# Reviewing a minibinder against a MarR family regulator

The target is a MarR family transcriptional regulator from the Terrabacteria group: MDARVAEFITKHAQNLIGLDVALFFQANPQTFDTAEGLARRTHRDVDQVRLALERLAEGRVLDVFSRSEGRYQCYALARDPAAWDLLCSLSEAYVDDLDSRKQIVRLLMRRRREDGPNQPVTDGPDGSSN

The starting design is an 83-residue minibinder: MKDDERIKKFLNKFDLTPEERRVISTLLKVALNFVESGKPISVEEALELAREYLESFVSDEDREKIFNLFKKLVEKFMKLLEQ

The predicted pose of the binder on its target:
Amino acid sequence: MDARVAEFITKHAQNLIGLDVALFFQANPQTFDTAEGLARRTHRDVDQVRLALERLAEGRVLDVFSRSEGRYQCYALARDPAAWDLLCSLSEAYVDDLDSRKQIVRLLMRRRREDGPNQPVTDGPDGSSN
Amino acid sequence: MKDDERIKKFLNKFDLTPEERRVISTLLKVALNFVESGKPISVEEALELAREYLESFVSDEDREKIFNLFKKLVEKFMKLLEQ
């Protein structure tokens, strides 16, 4: 599996909803829509889709188009060709390669465990020091 | 979807190239999603989002033509939604 895909999964997709949103943009590269519209089109919870979109934008996979101090936010595929190349590699790994798909699921399960009581940002001995 | 059919039916009334239809349909869908989400968007706000989108995804050569088409069509579309 491409190392960029593995990094993307752990840092920017982080869960199955993030993966679904990313794959949606790979299948629909000219998408320009709100979190509400994307939640409807992916059949996912809007709050989780919004979080996924924000993480994908932080990872430079998506661009954010914002007006009126954030009242109107839309998302589109980032213009950098590297964003499209990453989405294509992700789709190939998840859809076309069973071994890579298993690795992706394993990474998402590990990430979910790490998101529990022990937040990565709280680097204390037991995570409960906060 | 139902929203896609409304936009398609509206745009069928105009002689648009495939690129013009694709871009304008995308922009109208965003405006419709805001209205249906309880966040009504003015024509001016829709035009601001449209210009930013066009700068990112449409060639300089086509940008002003498509923007001017969208400007005419969004005003008509938004009035239709108020009925």
């Amino acid at each position: 599996m491409d190392a960029r895909v593995a990094e993307f999964i752990t840092k920017h997709a982080q869960n199955l909803i993030g993966l679904d949103v990313a794959l949606f943009f790979q299948a629909n590269p000219q998408t320009f829509d709100t979190a509400e519209g994307l939640a409807r089109r992916t059949h996912r919870d809007v709050d989780q889709v919004r979080l996924a979109l924000e993480r994908l934008a932080e990872g430079r996979v998506l661009d954010v188009f914002s007006r009126s101090e954030g009242r109107y936010q839309c998302y589109a595929l980032a213009r950098d060709p590297a964003a499209w190349d990453l989405l294509c590699s992700l789709s190939e790994a998840y859809v076309d390669d069973l071994d890579s798909r298993k690795q992706i699921v394993r990474l998402l399960m590990r990430r979910r465990r790490e998101d529990g009581p022990n937040q990565p940002v709280t680097d204390g001995p037991d995570g409960s020091s906060n | 979807m139902k929203d896609d059919e409304r936009i398609k039916k509206f745009l069928n009334k105009f002689d648009l190239t495939p690129e013009e239809r694709r871009v304008i349909s995308t922009l109208l869908k965003v405006a419709l999603n805001f209205v249906e989400s309880g966040k009504p968007i003015s024509v001016e706000e829709a035009l601001e989002l449209a210009r930013e989108y066009l700068e990112s995804f449409v060639s300089d050569e086509d940008r002003e033509k498509i923007f001017n088409l969208f400007k005419k069509l969004v005003e008509k579309f938004m009035k239709l939604l108020e009925q």

The site combines an aromatic patch on the target's strands and loops (F32, F65, Y72 and C74) with charged side chains around it, including D33, E36, R40, R41 and R67. The binder meets it mainly with helix 2, helix 3 and the loop between them. All structures and binding effects described here come from prediction, not from laboratory measurement.

## Around target Y72

Round 1 makes the edit I41V, and predicted binding is about level with the start. Valine packs against target Y72 as isoleucine does, so the extra carbon of this loop residue seems to add little. The design keeps I41.

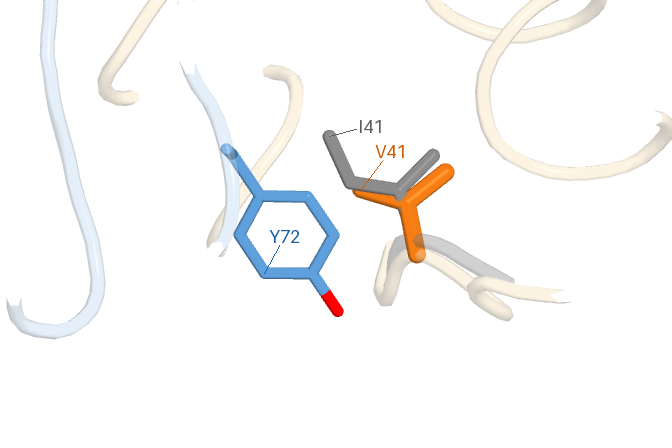
I41V beside target Y72, with the old side chain in gray, the new one in orange and target residues in blue. Only one of the repeated predictions is pictured each time, with dashes for its possible hydrogen bonds; the description keeps to bonds found in a majority of the models.

Round 2 combines S37Y, E45F and L49E, and the design underperforms in silico. Originally, binder S37 touches target E36, E45 hydrogen-bonds to target S68 and Y72, and L49 rests on target F65 and R67. The variant cannot be placed reliably on the target, so its contacts are unknown and no single edit can be blamed. All three are dropped.

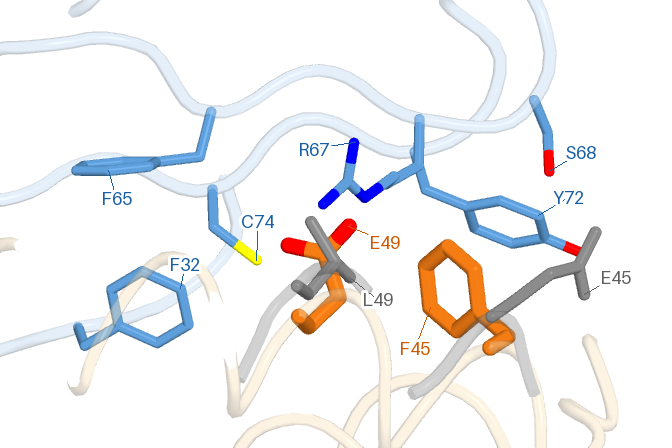
L49E and E45F, with target F32, F65, R67, S68, Y72 and C74.

## Helix 2 along target residues 32 to 34

Round 3 introduces V30P, which gives a far better predicted binder. Proline packs on target F32 and C74, just as valine does. Elsewhere, binder D4 and E36 form salt bridges with target R41 and R40, and L49 reaches target S66. Binder E45 loses its hydrogen bond to Y72, while S56 and F57 leave target F65. Proline usually strains a helix, and here it may reshape helix 2 in a way that seats the binder better, though the local contacts do not explain the gain. V30P is carried forward.

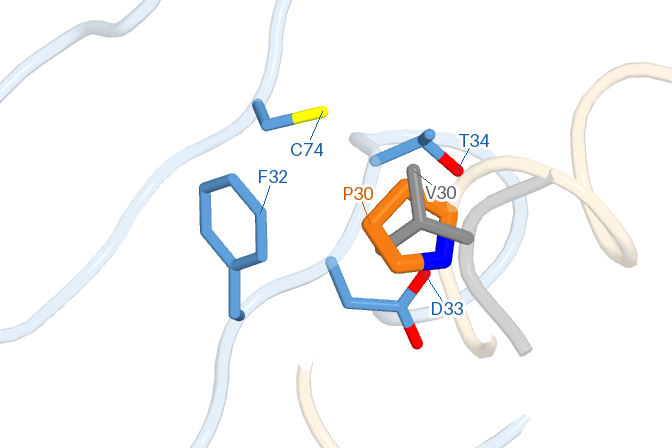
V30P, with target F32, D33, T34 and C74.

In round 4, F34Y underperforms the best design so far in silico. Tyrosine keeps phenylalanine's packing on target T34 and Y72 and adds a hydrogen bond to the backbone of target Q73. However, it loses target C74, and binder K39 gives up a salt bridge with target E36. The hydroxyl may pull the ring out of a snug nonpolar fit, so F34 stays.

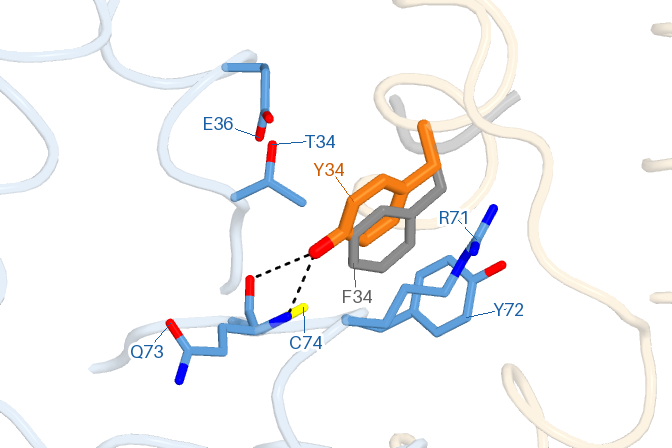
F34Y, with target T34, Y72, Q73 and C74 among the residues drawn.

Round 5 tests K29R and yields a better predicted binder. Lysine packs on target D33 and lies near the like-charged target R41. Arginine keeps both relationships and also packs against R41, while binder D4 loses its salt bridge to that residue. Flat guanidinium groups can stack despite their shared charge, which may account for the gain. The edit is kept.

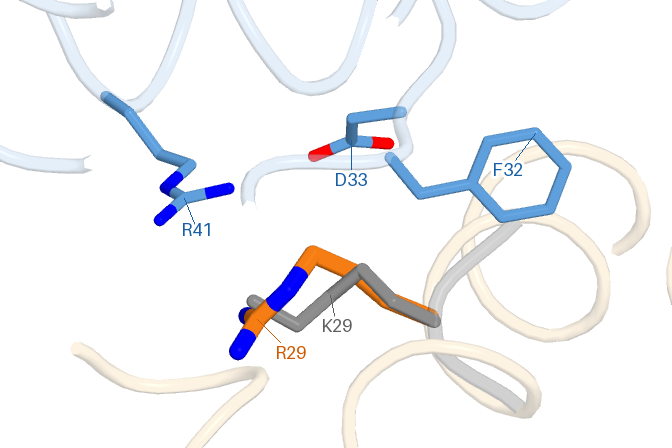
K29R, with target F32, D33 and R41.

## Helix 3, the strands and the periphery

With E45R in round 6, the design underperforms by a wide margin in silico. Arginine still packs on target Y72 but lacks glutamate's hydrogen bond to target S68. Binder E48 and L49 also lose their contacts with target R67. A long, positive side chain probably fits poorly beside this arginine-bearing stretch and disturbs its neighbours. E45 is retained.

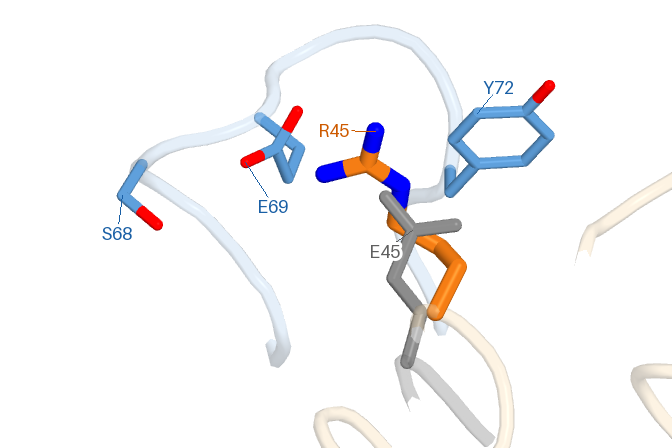
E45R, with target S68, E69 and Y72.

Round 7 tries N12D, with no clear change in predicted binding. Neither side chain makes a lasting contact with the target from this position on helix 1, so the added charge has no evident partner. The edit is not adopted.

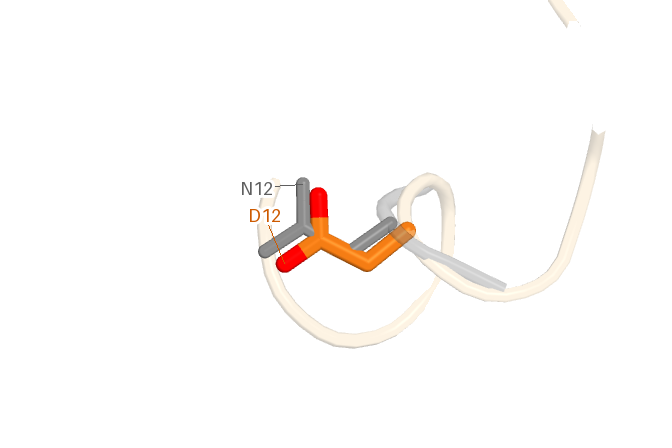
N12D, with no target residue close enough to draw.

L49Y, in round 8, makes a far poorer predicted binder. Leucine packs on target F65 and R67, whereas tyrosine lies against target F32 and Y72. Binder E45 and E48 find new polar partners, but the loop loses both P40's backbone hydrogen bond to Y72 and I41's packing on it. The larger ring appears to displace the loop from Y72, and L49 stays.

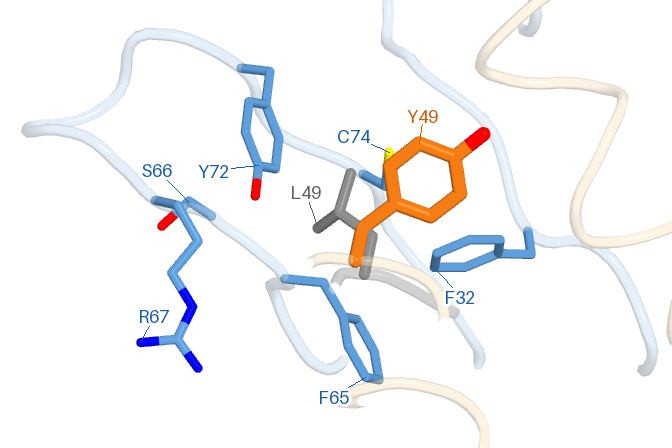
L49Y, with target F32, F65, R67, Y72 and C74 among the residues drawn.

## The loop and the ends of the interface

Round 9 brings together F34Y, P40L and S56G, and the result falls far below the best design so far in silico. Binder Y34 again trades target C74 for a hydrogen bond to Q73. Positions 40 and 56 keep their backbone hydrogen bonds to target Y72 and R79, although glycine loses serine's packing on R79. F34Y is already unfavorable alone, and added flexibility from removing a proline and introducing a glycine could deepen the loss. None is kept.

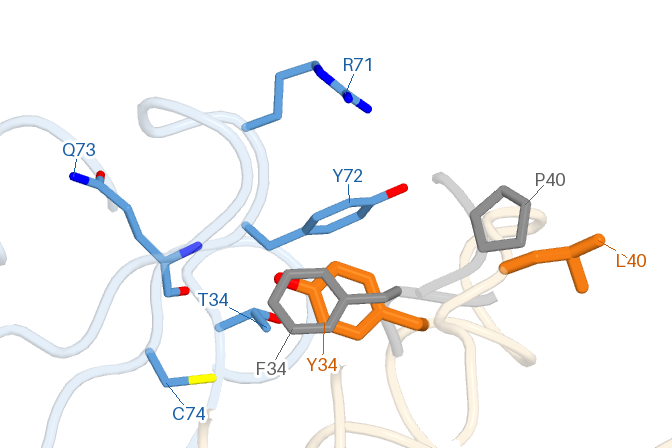
F34Y and P40L, with target T34, R71, Y72, Q73 and C74.

Round 10 applies K39H, E45R and E48L, giving a much poorer predicted binder. Histidine packs on and hydrogen-bonds to target R71, whose backbone the lysine had bonded. R45 leaves target S68 and Y72 for a salt bridge with target E69, and L48 loses glutamate's bridge to target R67. Binder P40's hydrogen bond to Y72 also disappears. E45R causes a large drop by itself, so this round says little about the other two edits. All are discarded.

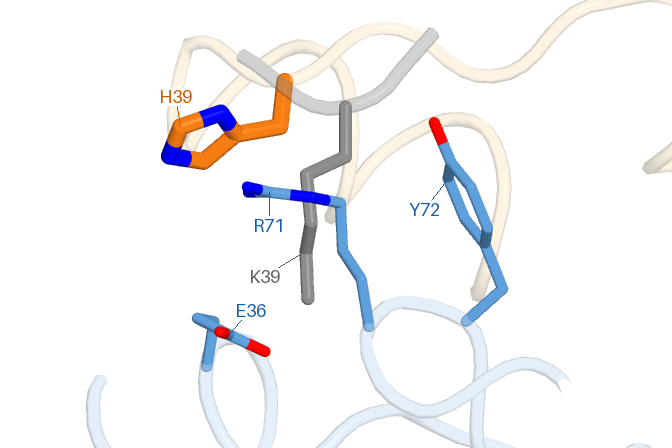
K39H, with target E36, R71 and Y72.

In round 11, T26I, N33S and F57N together outperform the best design so far in silico. Isoleucine keeps threonine's contact with target F32 and extends to target Q30. Serine retains the hydrogen bond to target D33, gives up the one to R40 and packs on target T34. N57 only grazes target F65 and R79, where phenylalanine had packed on A76. Binder Y53 gains contact with F65, while R29 stops packing on R41 and binder E36 swaps its R40 salt bridge for packing. A closer fit along helix 2 is plausible, but the edits' contributions cannot be separated. All three go forward.

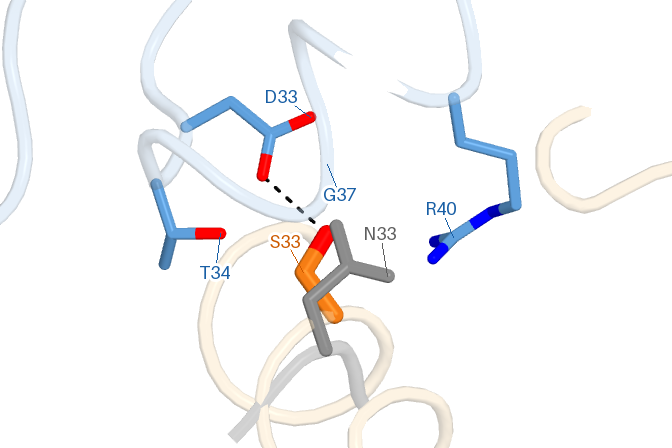
N33S, with target D33, T34, G37 and R40.

## Around target F32 and F65

Round 12 makes L47E, Y53F and S59E, and the design performs much the same in silico. Binder positions 47 and 59 have no persistent target contact before or after. F53 packs on target F32, F65 and A76 just as tyrosine does, which suggests that the ring matters more than the hydroxyl. The edits are set aside.

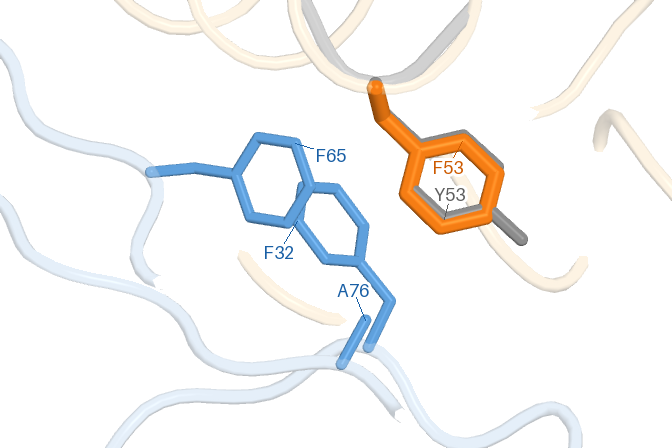
Y53F, with target F32, F65 and A76.

Round 13 reverses a charge with E52K and produces a poorer predicted binder. Glutamate packs on target F65 and forms a salt bridge with target R67. Lysine replaces these with a hydrogen bond to the backbone of target S66, and binder K39 and P40 lose contacts with target R71 and Y72. Losing the acidic partner for R67 is a likely cause, and E52 remains.

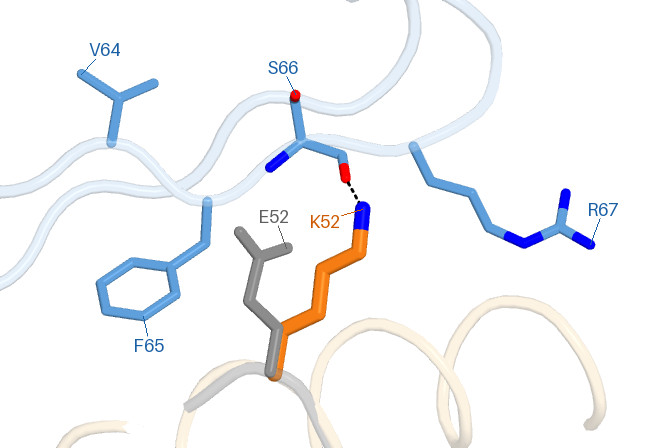
E52K, with target V64, F65, S66 and R67.

L27M follows in round 14 and underperforms in silico. Both side chains only brush target F32, so the contacts do not account for the drop. Leucine is retained.

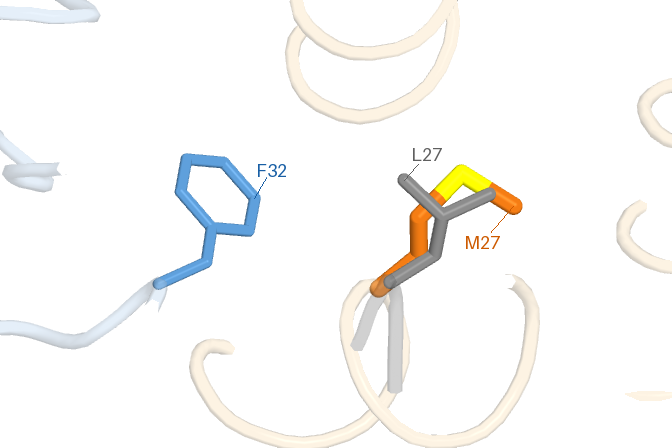
L27M beside target F32.

## The polar rim

In round 15, S33V leaves predicted binding roughly unchanged. Valine loses serine's hydrogen bond to target D33, keeps the packing on T34 and adds packing on target E36 and G37. Binder D4, R22 and L27 gain contacts, while binder E36 and S37 lose theirs. These exchanges seem to balance, and the design keeps S33.

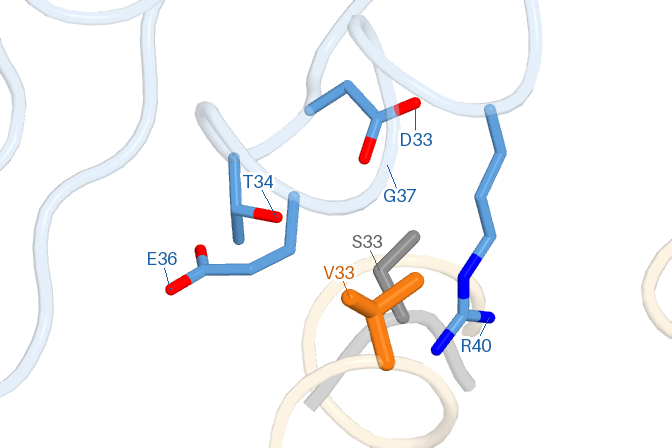
S33V, with target D33, T34, E36, G37 and R40.

Round 16 combines E36A, E52K and S56Y, and the outcome is a poorer predicted binder. Alanine scarcely reaches target R40, which the glutamate packs against. K52 again exchanges F65 packing and the R67 salt bridge for a bond to the S66 backbone, and now sits against the like-charged R67. Y56 keeps serine's contacts and adds packing on target D63 and R79. E52K is unfavorable alone and could explain the result, leaving the other two edits unresolved. None is adopted.

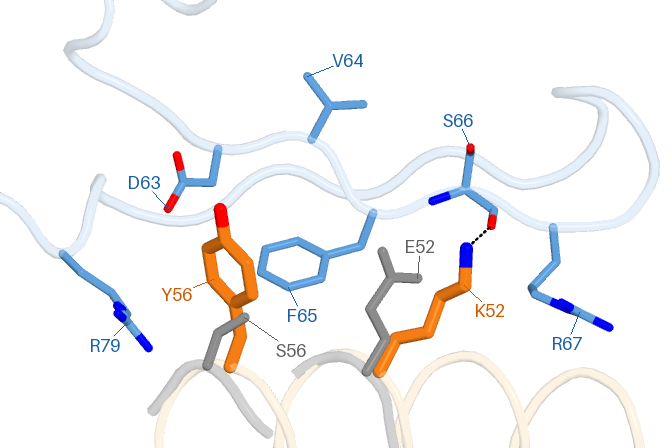
S56Y and E52K, with target D63, F65, S66, R67 and R79 among the residues drawn.

## What the target wants from a binder

The best design overall comes from round 11 and carries T26I, K29R, V30P, N33S and F57N. It far outperforms the start in silico, with a confidently predicted interface.

Its sequence is: MKDDERIKKFLNKFDLTPEERRVISILLRPALSFVESGKPISVEEALELAREYLESNVSDEDREKIFNLFKKLVEKFMKLLEQ

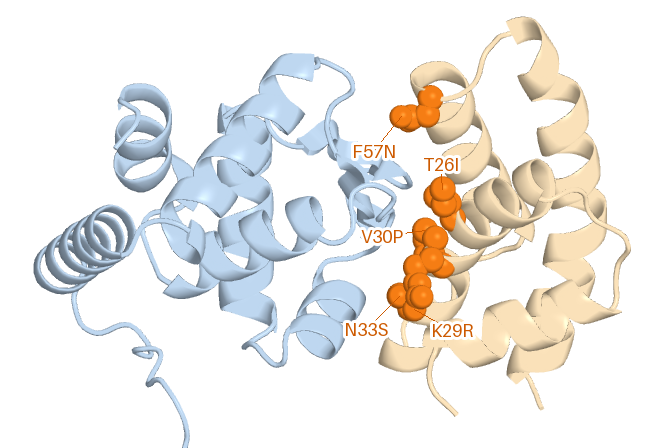
The final complex, with the target in pale blue, the binder in pale orange and side chains that differ from the start as orange spheres.

The predictions favor a closely fitted nonpolar centre. Binder P30 lies on target F32 and C74, F34 on target T34, Y72 and C74, and L49 on target F65 and R67. Position 53 covers target F32, F65 and A76 with either tyrosine or phenylalanine. The loop holds target Y72 through P40's backbone and an isoleucine or valine at 41.

Around that centre, they favor acidic side chains on helix 3, with E45 bonding to target S68 and E48 and E52 pairing with target R67. On helix 2, arginine is preferred to lysine at 29, and either serine or valine suits 33. I26, S33 and N57 are supported only as a set.

The changes to avoid, according to the predictions, are positive charges at binder positions 45 and 52, tyrosine at 34 or 49, and methionine at 27. A new hydrogen bond or salt bridge does not appear to repay disturbing the existing fit on target C74, Y72 and R67.